Researcher: The target is a response regulator transcription factor from the Terrabacteria group, possibly just one domain: MTVESPVVTEPHIRLLIVDDHPAVRKGLTSLLNNEPDMEVIAAVGSGEEAVAAARTTTPDVVLMDVSMPGMGGIEATRQLASAHPGLRVVMLTSFGGHKRLHTALENGAVGYLVKDATPQEILRTLRYVARF

The starting design is a 94-residue minibinder: MSYKEASEILKYDLNKIIEIMEKQGLEQAKDFIEDVKELLEEAKEPTRKEVMLLLKVLIILLAIAEHYVDATEEEKKFLEKVHDDIEEILDILN

Where do they meet?

Modeller: Binder helices 2, 3 and 4 cover a target surface that includes hydrophobic Leu101, Tyr112, Val114, Tyr128 and Phe132, and charged Asp116, Glu121, Arg124 and Arg131. All structures and binding changes here are computational predictions, not measurements. Each trial swaps binder residues in the best design so far, the parent sequence.

Researcher: What does K56L+A63R do in helix 3?

Modeller: Predicted affinity falls sharply, and no reliable complex emerges. Lys56 lies against target Val110 and Phe132, while Ala63 grazes target Leu113, Glu121 and Thr125. Arginine may be too large there, but either swap could be responsible.

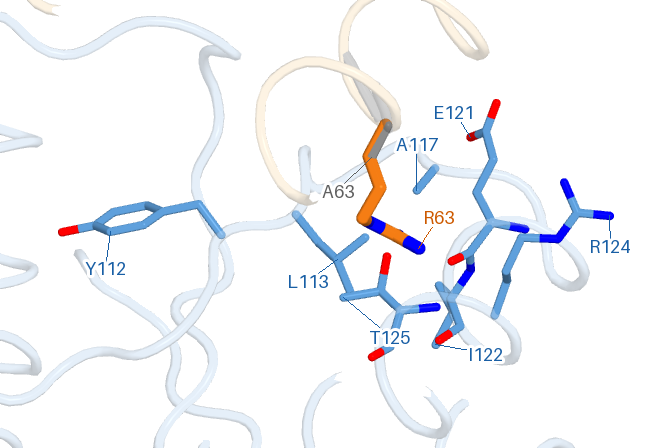
A63R overlaid on the parent pose near target Leu113, Glu121 and Thr125, with the old side chain gray, the new orange and target residues blue. The close-ups each come from a single predicted structure, whose polar contacts are dashed; a bond that most other predictions lack is treated as absent in the text.

Researcher: And A29T, in helix 2?

Modeller: Predicted affinity holds steady, so the parent sequence stays. Threonine reaches target Phe95, where alanine has no lasting contact, and binder Glu80 gains a salt bridge to target Arg124. Extra contacts need not bring a benefit.

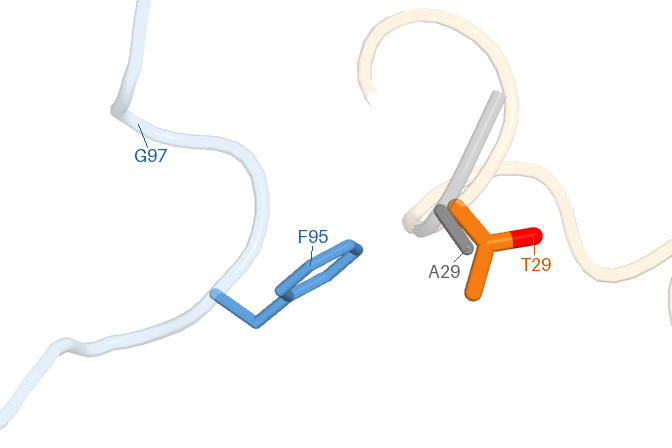
A29T beside target Phe95 and Gly97.

Researcher: What about I86R, in helix 4?

Modeller: The design is much less likely to bind, by the model, which cannot place it with confidence. Ile86 rests against target Tyr128. Arginine probably spoils that hydrophobic contact and brings positive charge near target Arg124.

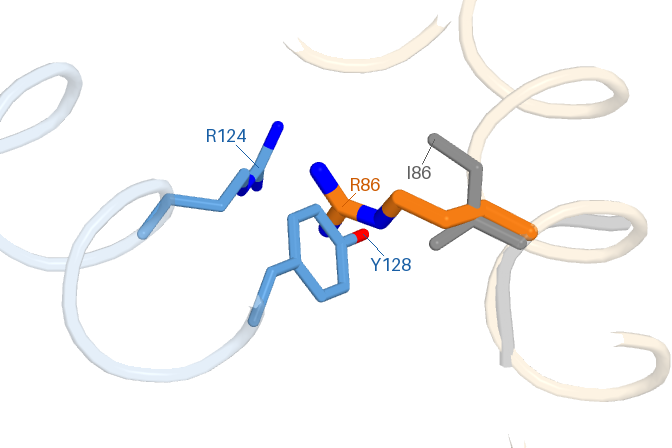
I86R overlaid on the parent pose near target Arg124 and Tyr128.

Researcher: How does F32S fare?

Modeller: Predicted affinity drops steeply, leaving no dependable pose. From helix 2, the Phe32 ring covers target Leu101, and a small polar serine presumably cannot replace that surface.

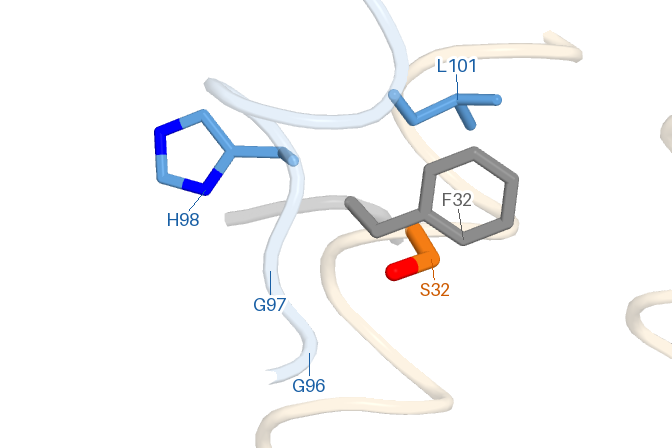
F32S near target His98 and Leu101.

Researcher: And L39I, further along that helix?

Modeller: Predicted affinity rises, and this becomes the parent sequence. Leu39 has no consistent target contact, whereas isoleucine meets target Leu101 and His102. Binder Glu38 also reaches that histidine. Branching closer to the backbone may fit this patch better.

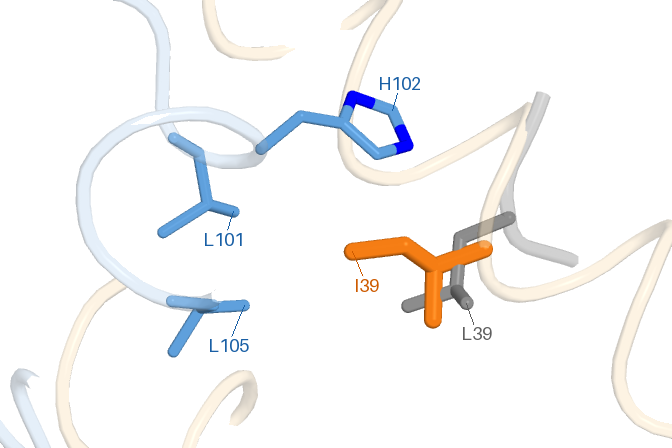
L39I beside target Leu101, His102 and Leu105.

Researcher: What comes of I60V+E66V, in helix 3?

Modeller: Binding is far less likely, by the model, and the placement becomes uncertain. Ile60 sits against target Gly111 and Tyr112, and Glu66 forms a salt bridge with target Arg124. Valine shortens the first side chain and removes the second's charge, but their effects cannot be separated.

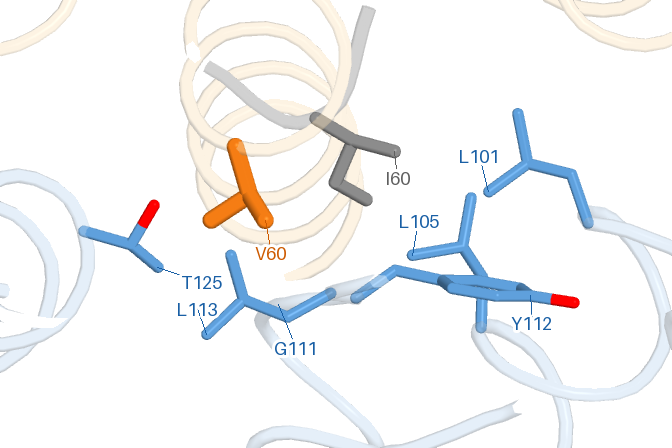
I60V overlaid on the parent pose near target Gly111 and Tyr112.

Researcher: What about Q28E+I59V?

Modeller: The pair raises predicted affinity and is carried forward. Position 28, in helix 2, still touches target Phe95, and position 59, in helix 3, still meets target Tyr128 and Phe132. One swap adds charge and the other trims bulk, but the unchanged contacts don't explain the gain.

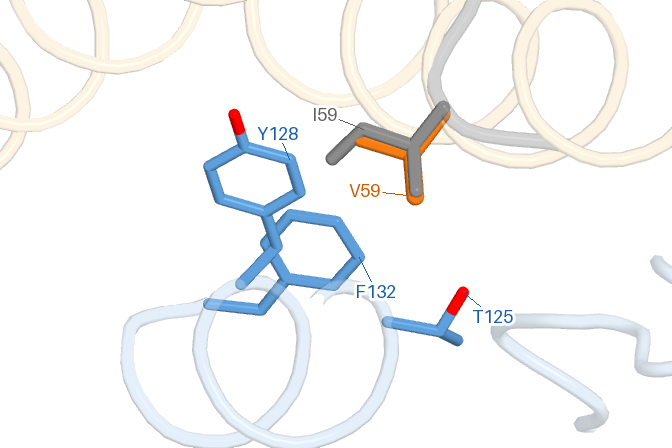
I59V beside target Thr125, Tyr128 and Phe132.

Researcher: And V36M+H67M?

Modeller: Predicted affinity falls a long way. In helix 3, His67 hydrogen-bonds to target Asp116 and Glu121; methionine stays beside them but keeps only a backbone hydrogen bond to Glu121. In helix 2, Met36 presses on target Leu101, which Val36 only brushes. Binder Ile39 loses that leucine, and binder Asp31 and Asp35 lose target Arg100. Either crowding or lost hydrogen bonds could contribute.

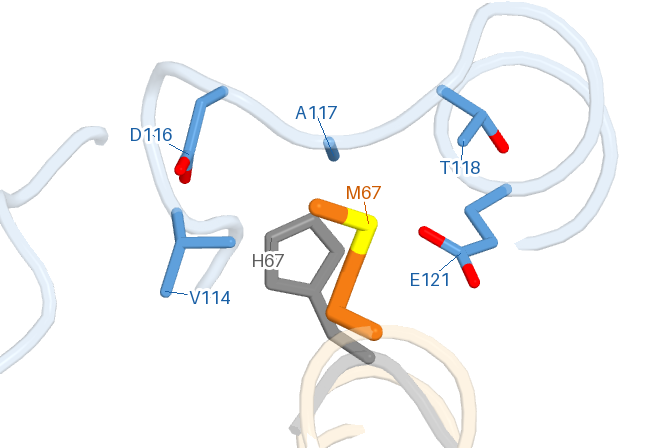
H67M near target Val114, Asp116, Ala117 and Glu121.

Researcher: What does M52K do?

Modeller: By the model, it is much less likely to bind, with no trustworthy arrangement. Met52, in helix 3, lies against target Phe132. Lysine is similarly long and flexible, so its charge is the likely problem beside that ring.

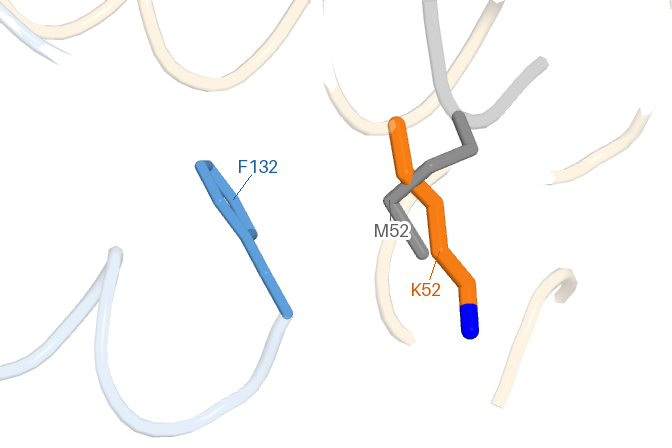
M52K overlaid on the parent pose beside target Phe132.

Researcher: How about V36F?

Modeller: There is a large fall in predicted affinity. Valine skims target Leu101, but the bigger ring finds no stable target contact, and binder Asp31 loses target Arg100. Bulk here may disturb how helix 2 sits, which would also fit the methionine trial.

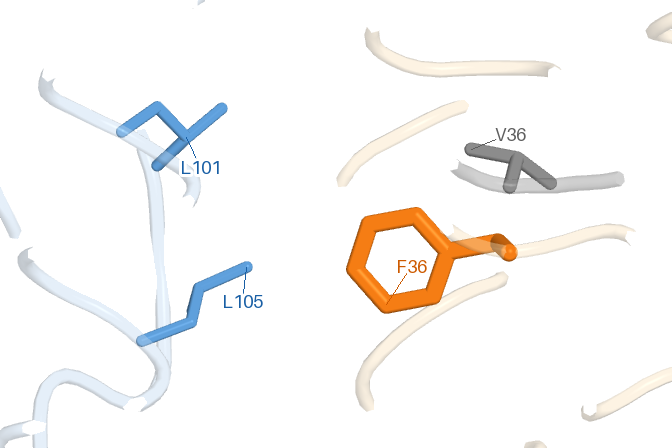
V36F near target Leu101 and Leu105.

Researcher: And E66F?

Modeller: Predicted affinity falls heavily. In this parent sequence, Glu66 only grazes target Glu121 and Arg124, and phenylalanine grazes just Glu121. Binder Glu38 gains a salt bridge to target Arg100 while binder Asp31 loses contact with it. These shifts explain little, though negative charge near target Arg124 may matter.

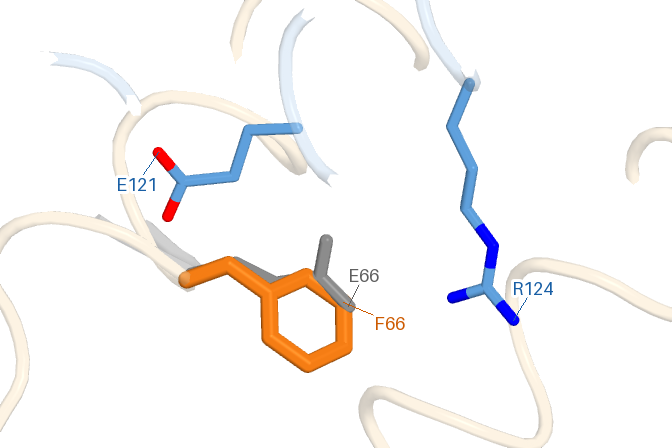
E66F near target Glu121 and Arg124.

Researcher: What happens with L53Y+I60S, in helix 3?

Modeller: This design is more likely to bind, by the model, and becomes the parent sequence. Tyr53 settles against target Leu105, which leucine hardly reaches. Ser60 gives up isoleucine's contacts with target Leu101 and Gly111, but stays against target Tyr112 and hydrogen-bonds to its backbone. Binder Glu38 also pairs with target Arg100 as binder Asp31 leaves it. Longer reach and a satisfied hydroxyl could both help; neither swap is isolated.

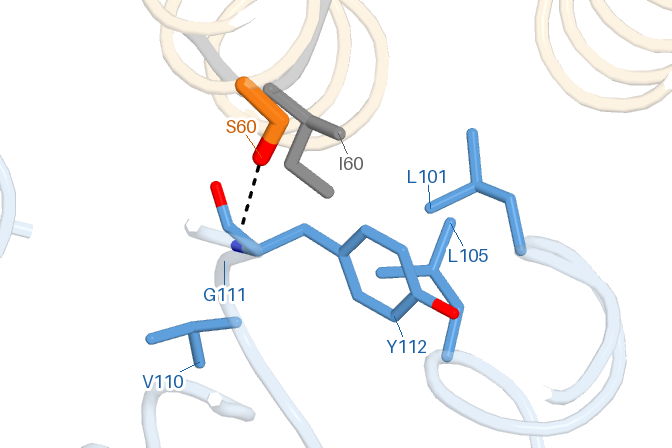
I60S near target Leu101, Gly111 and Tyr112.

Researcher: And F32W+E38D, in helix 2?

Modeller: Predicted affinity hardly moves, and the pair is not kept. Tryptophan retains phenylalanine's contacts with target Leu101 and Tyr112, trades target Phe95 for Lys99, and hydrogen-bonds to the backbone of target His98. The shorter Asp38 loses the salt bridge to target Arg100. Gains and losses may cancel.

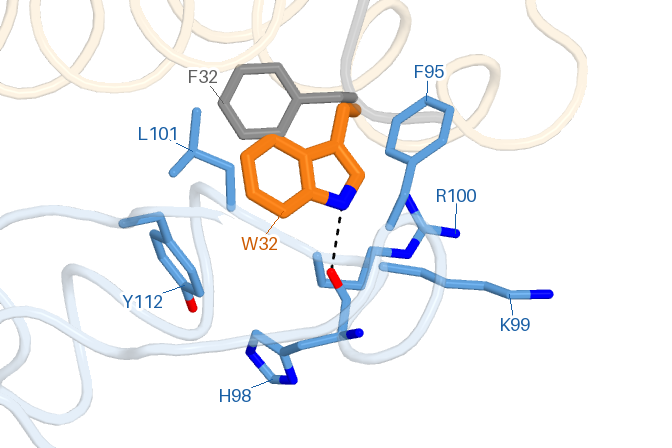
F32W among target Phe95, His98, Lys99, Leu101 and Tyr112.

Researcher: What about E66R?

Modeller: The model makes binding far less likely, and the pose shifts. Glutamate lightly touches target Glu121, while arginine has no lasting partner. Binder Phe32 loses target Tyr112, and binder Asp35 loses contacts with target Arg100 and Leu101. Every replacement at 66 so far removes a negative charge, suggesting that the charge helps position the binder.

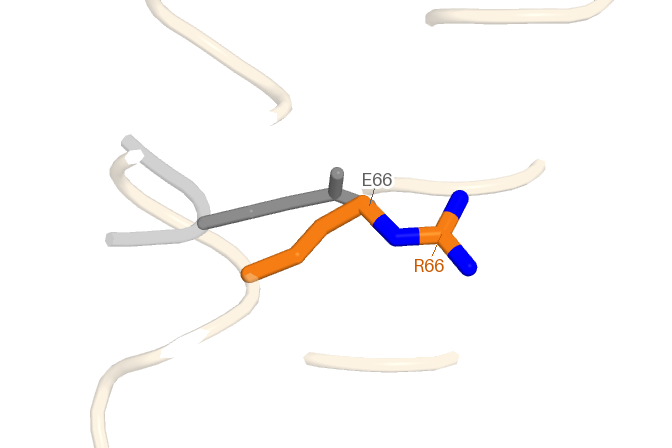
E66R, with the old binder overlaid on the new pose and no target residue close enough to draw.

Researcher: How does E28W+M52I turn out?

Modeller: Predicted affinity plunges, with no convincing complex. Glu28 contacts target Phe95, and Met52 contacts target Phe132. Tryptophan may be too bulky, or isoleucine may lack methionine's reach; the pair leaves this open.

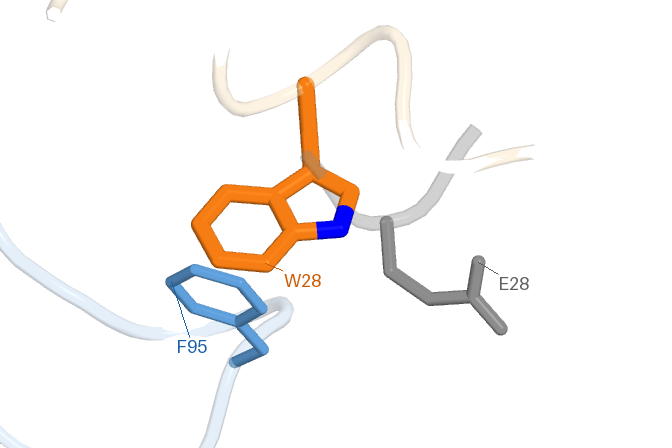
E28W overlaid on the parent pose beside target Phe95.

Researcher: And E28T+H67Y?

Modeller: It is about as likely to bind, by the model, so the parent sequence stands. Thr28 exchanges target Phe95 for a backbone hydrogen bond with target His98. Tyr67 loses histidine's hydrogen bonds to target Asp116 and Glu121, but lies against target Phe95, Val114, Asp116 and Ala117. Aromatic contact may compensate, though helix 2 contacts also rearrange.

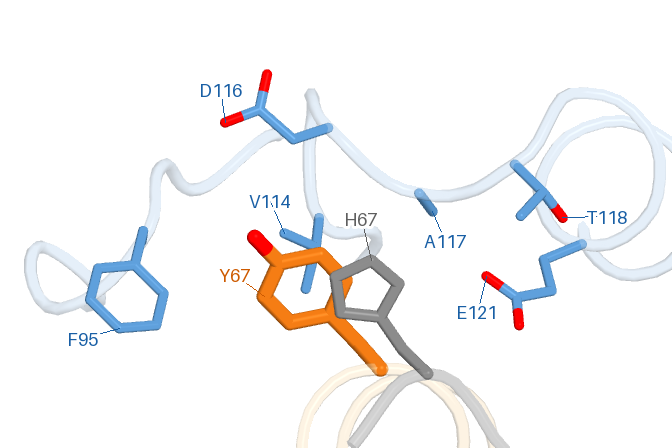
H67Y near target Phe95, Val114, Asp116 and Ala117.

Researcher: What does Y68F do, in helix 3?

Modeller: Predicted affinity is essentially unchanged, and tyrosine stays. Both rings touch target Phe95 and Val114, so the hydroxyl appears dispensable.

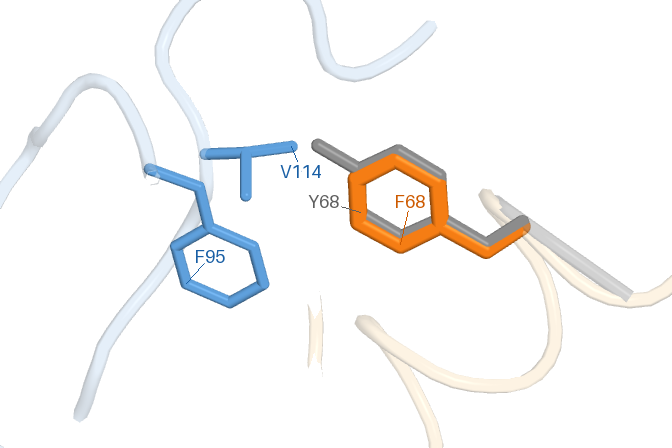
Y68F beside target Phe95 and Val114.

Researcher: And N94S, at the binder's C-terminus?

Modeller: Predicted affinity stays level, and the swap is not adopted. Asparagine only brushes target Arg131, and serine has no steady partner. Far away, binder Asp35 gains target His102 and binder Glu38 loses its salt bridge, without net effect.

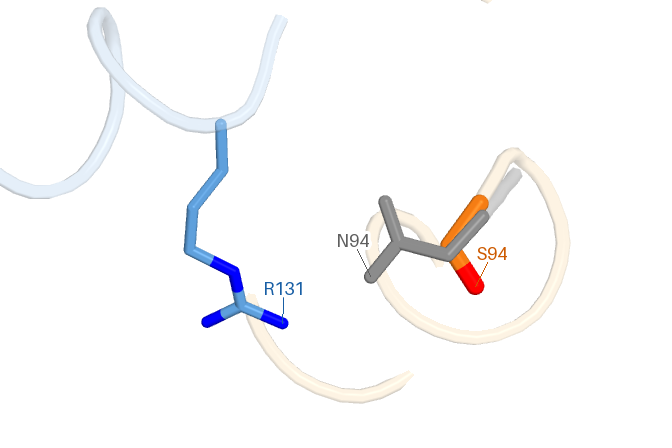
N94S near target Arg131.

Researcher: Which design is best overall?

Modeller: The one carrying Q28E+L39I+L53Y+I59V+I60S. Its predicted affinity is far above the starting design's, and its modelled interface is confident: MSYKEASEILKYDLNKIIEIMEKQGLEEAKDFIEDVKEILEEAKEPTRKEVMYLLKVLVSLLAIAEHYVDATEEEKKFLEKVHDDIEEILDILN

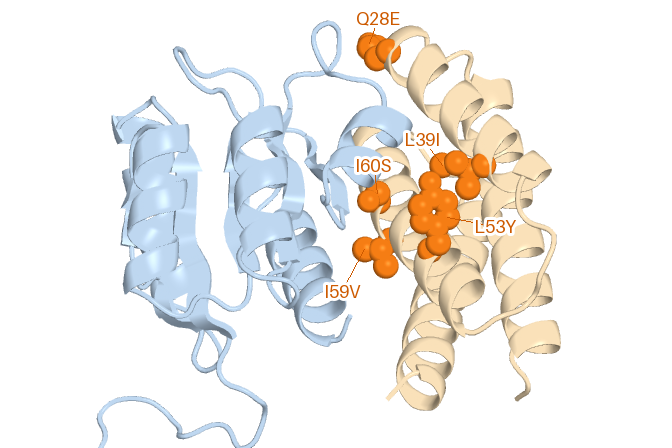
The final complex, with the target pale blue, the binder pale orange and side chains that differ from the start as orange spheres.

Researcher: So what does this target want from a binder?

Modeller: The predictions favor hydrophobic cover for two patches. Around target Leu101, that means an aromatic at binder position 32, isoleucine at 39 and a modest valine at 36. Over target Tyr128 and Phe132, it means binder Met52, Val59, Ile86 and Leu90. Binder Tyr53 against target Leu105 and Ser60 at the backbone of target Tyr112 are favored together, as are binder Glu28 and Val59.

Near target Val114, binder position 68 accepts tyrosine or phenylalanine. Binder His67 supplies hydrogen bonds to target Asp116 and Glu121, though tyrosine is tolerated alongside E28T. Acidic binder residues pair with the target's arginines: Asp35 and Glu38 with Arg100, Glu80 with Arg124, and Glu87 and Asp91 with Arg131.

The predictions argue against positive charge at binder positions 52 and 86, a small polar residue at 32, a bulky ring at 36, and replacing Glu66, however slight its direct contacts look.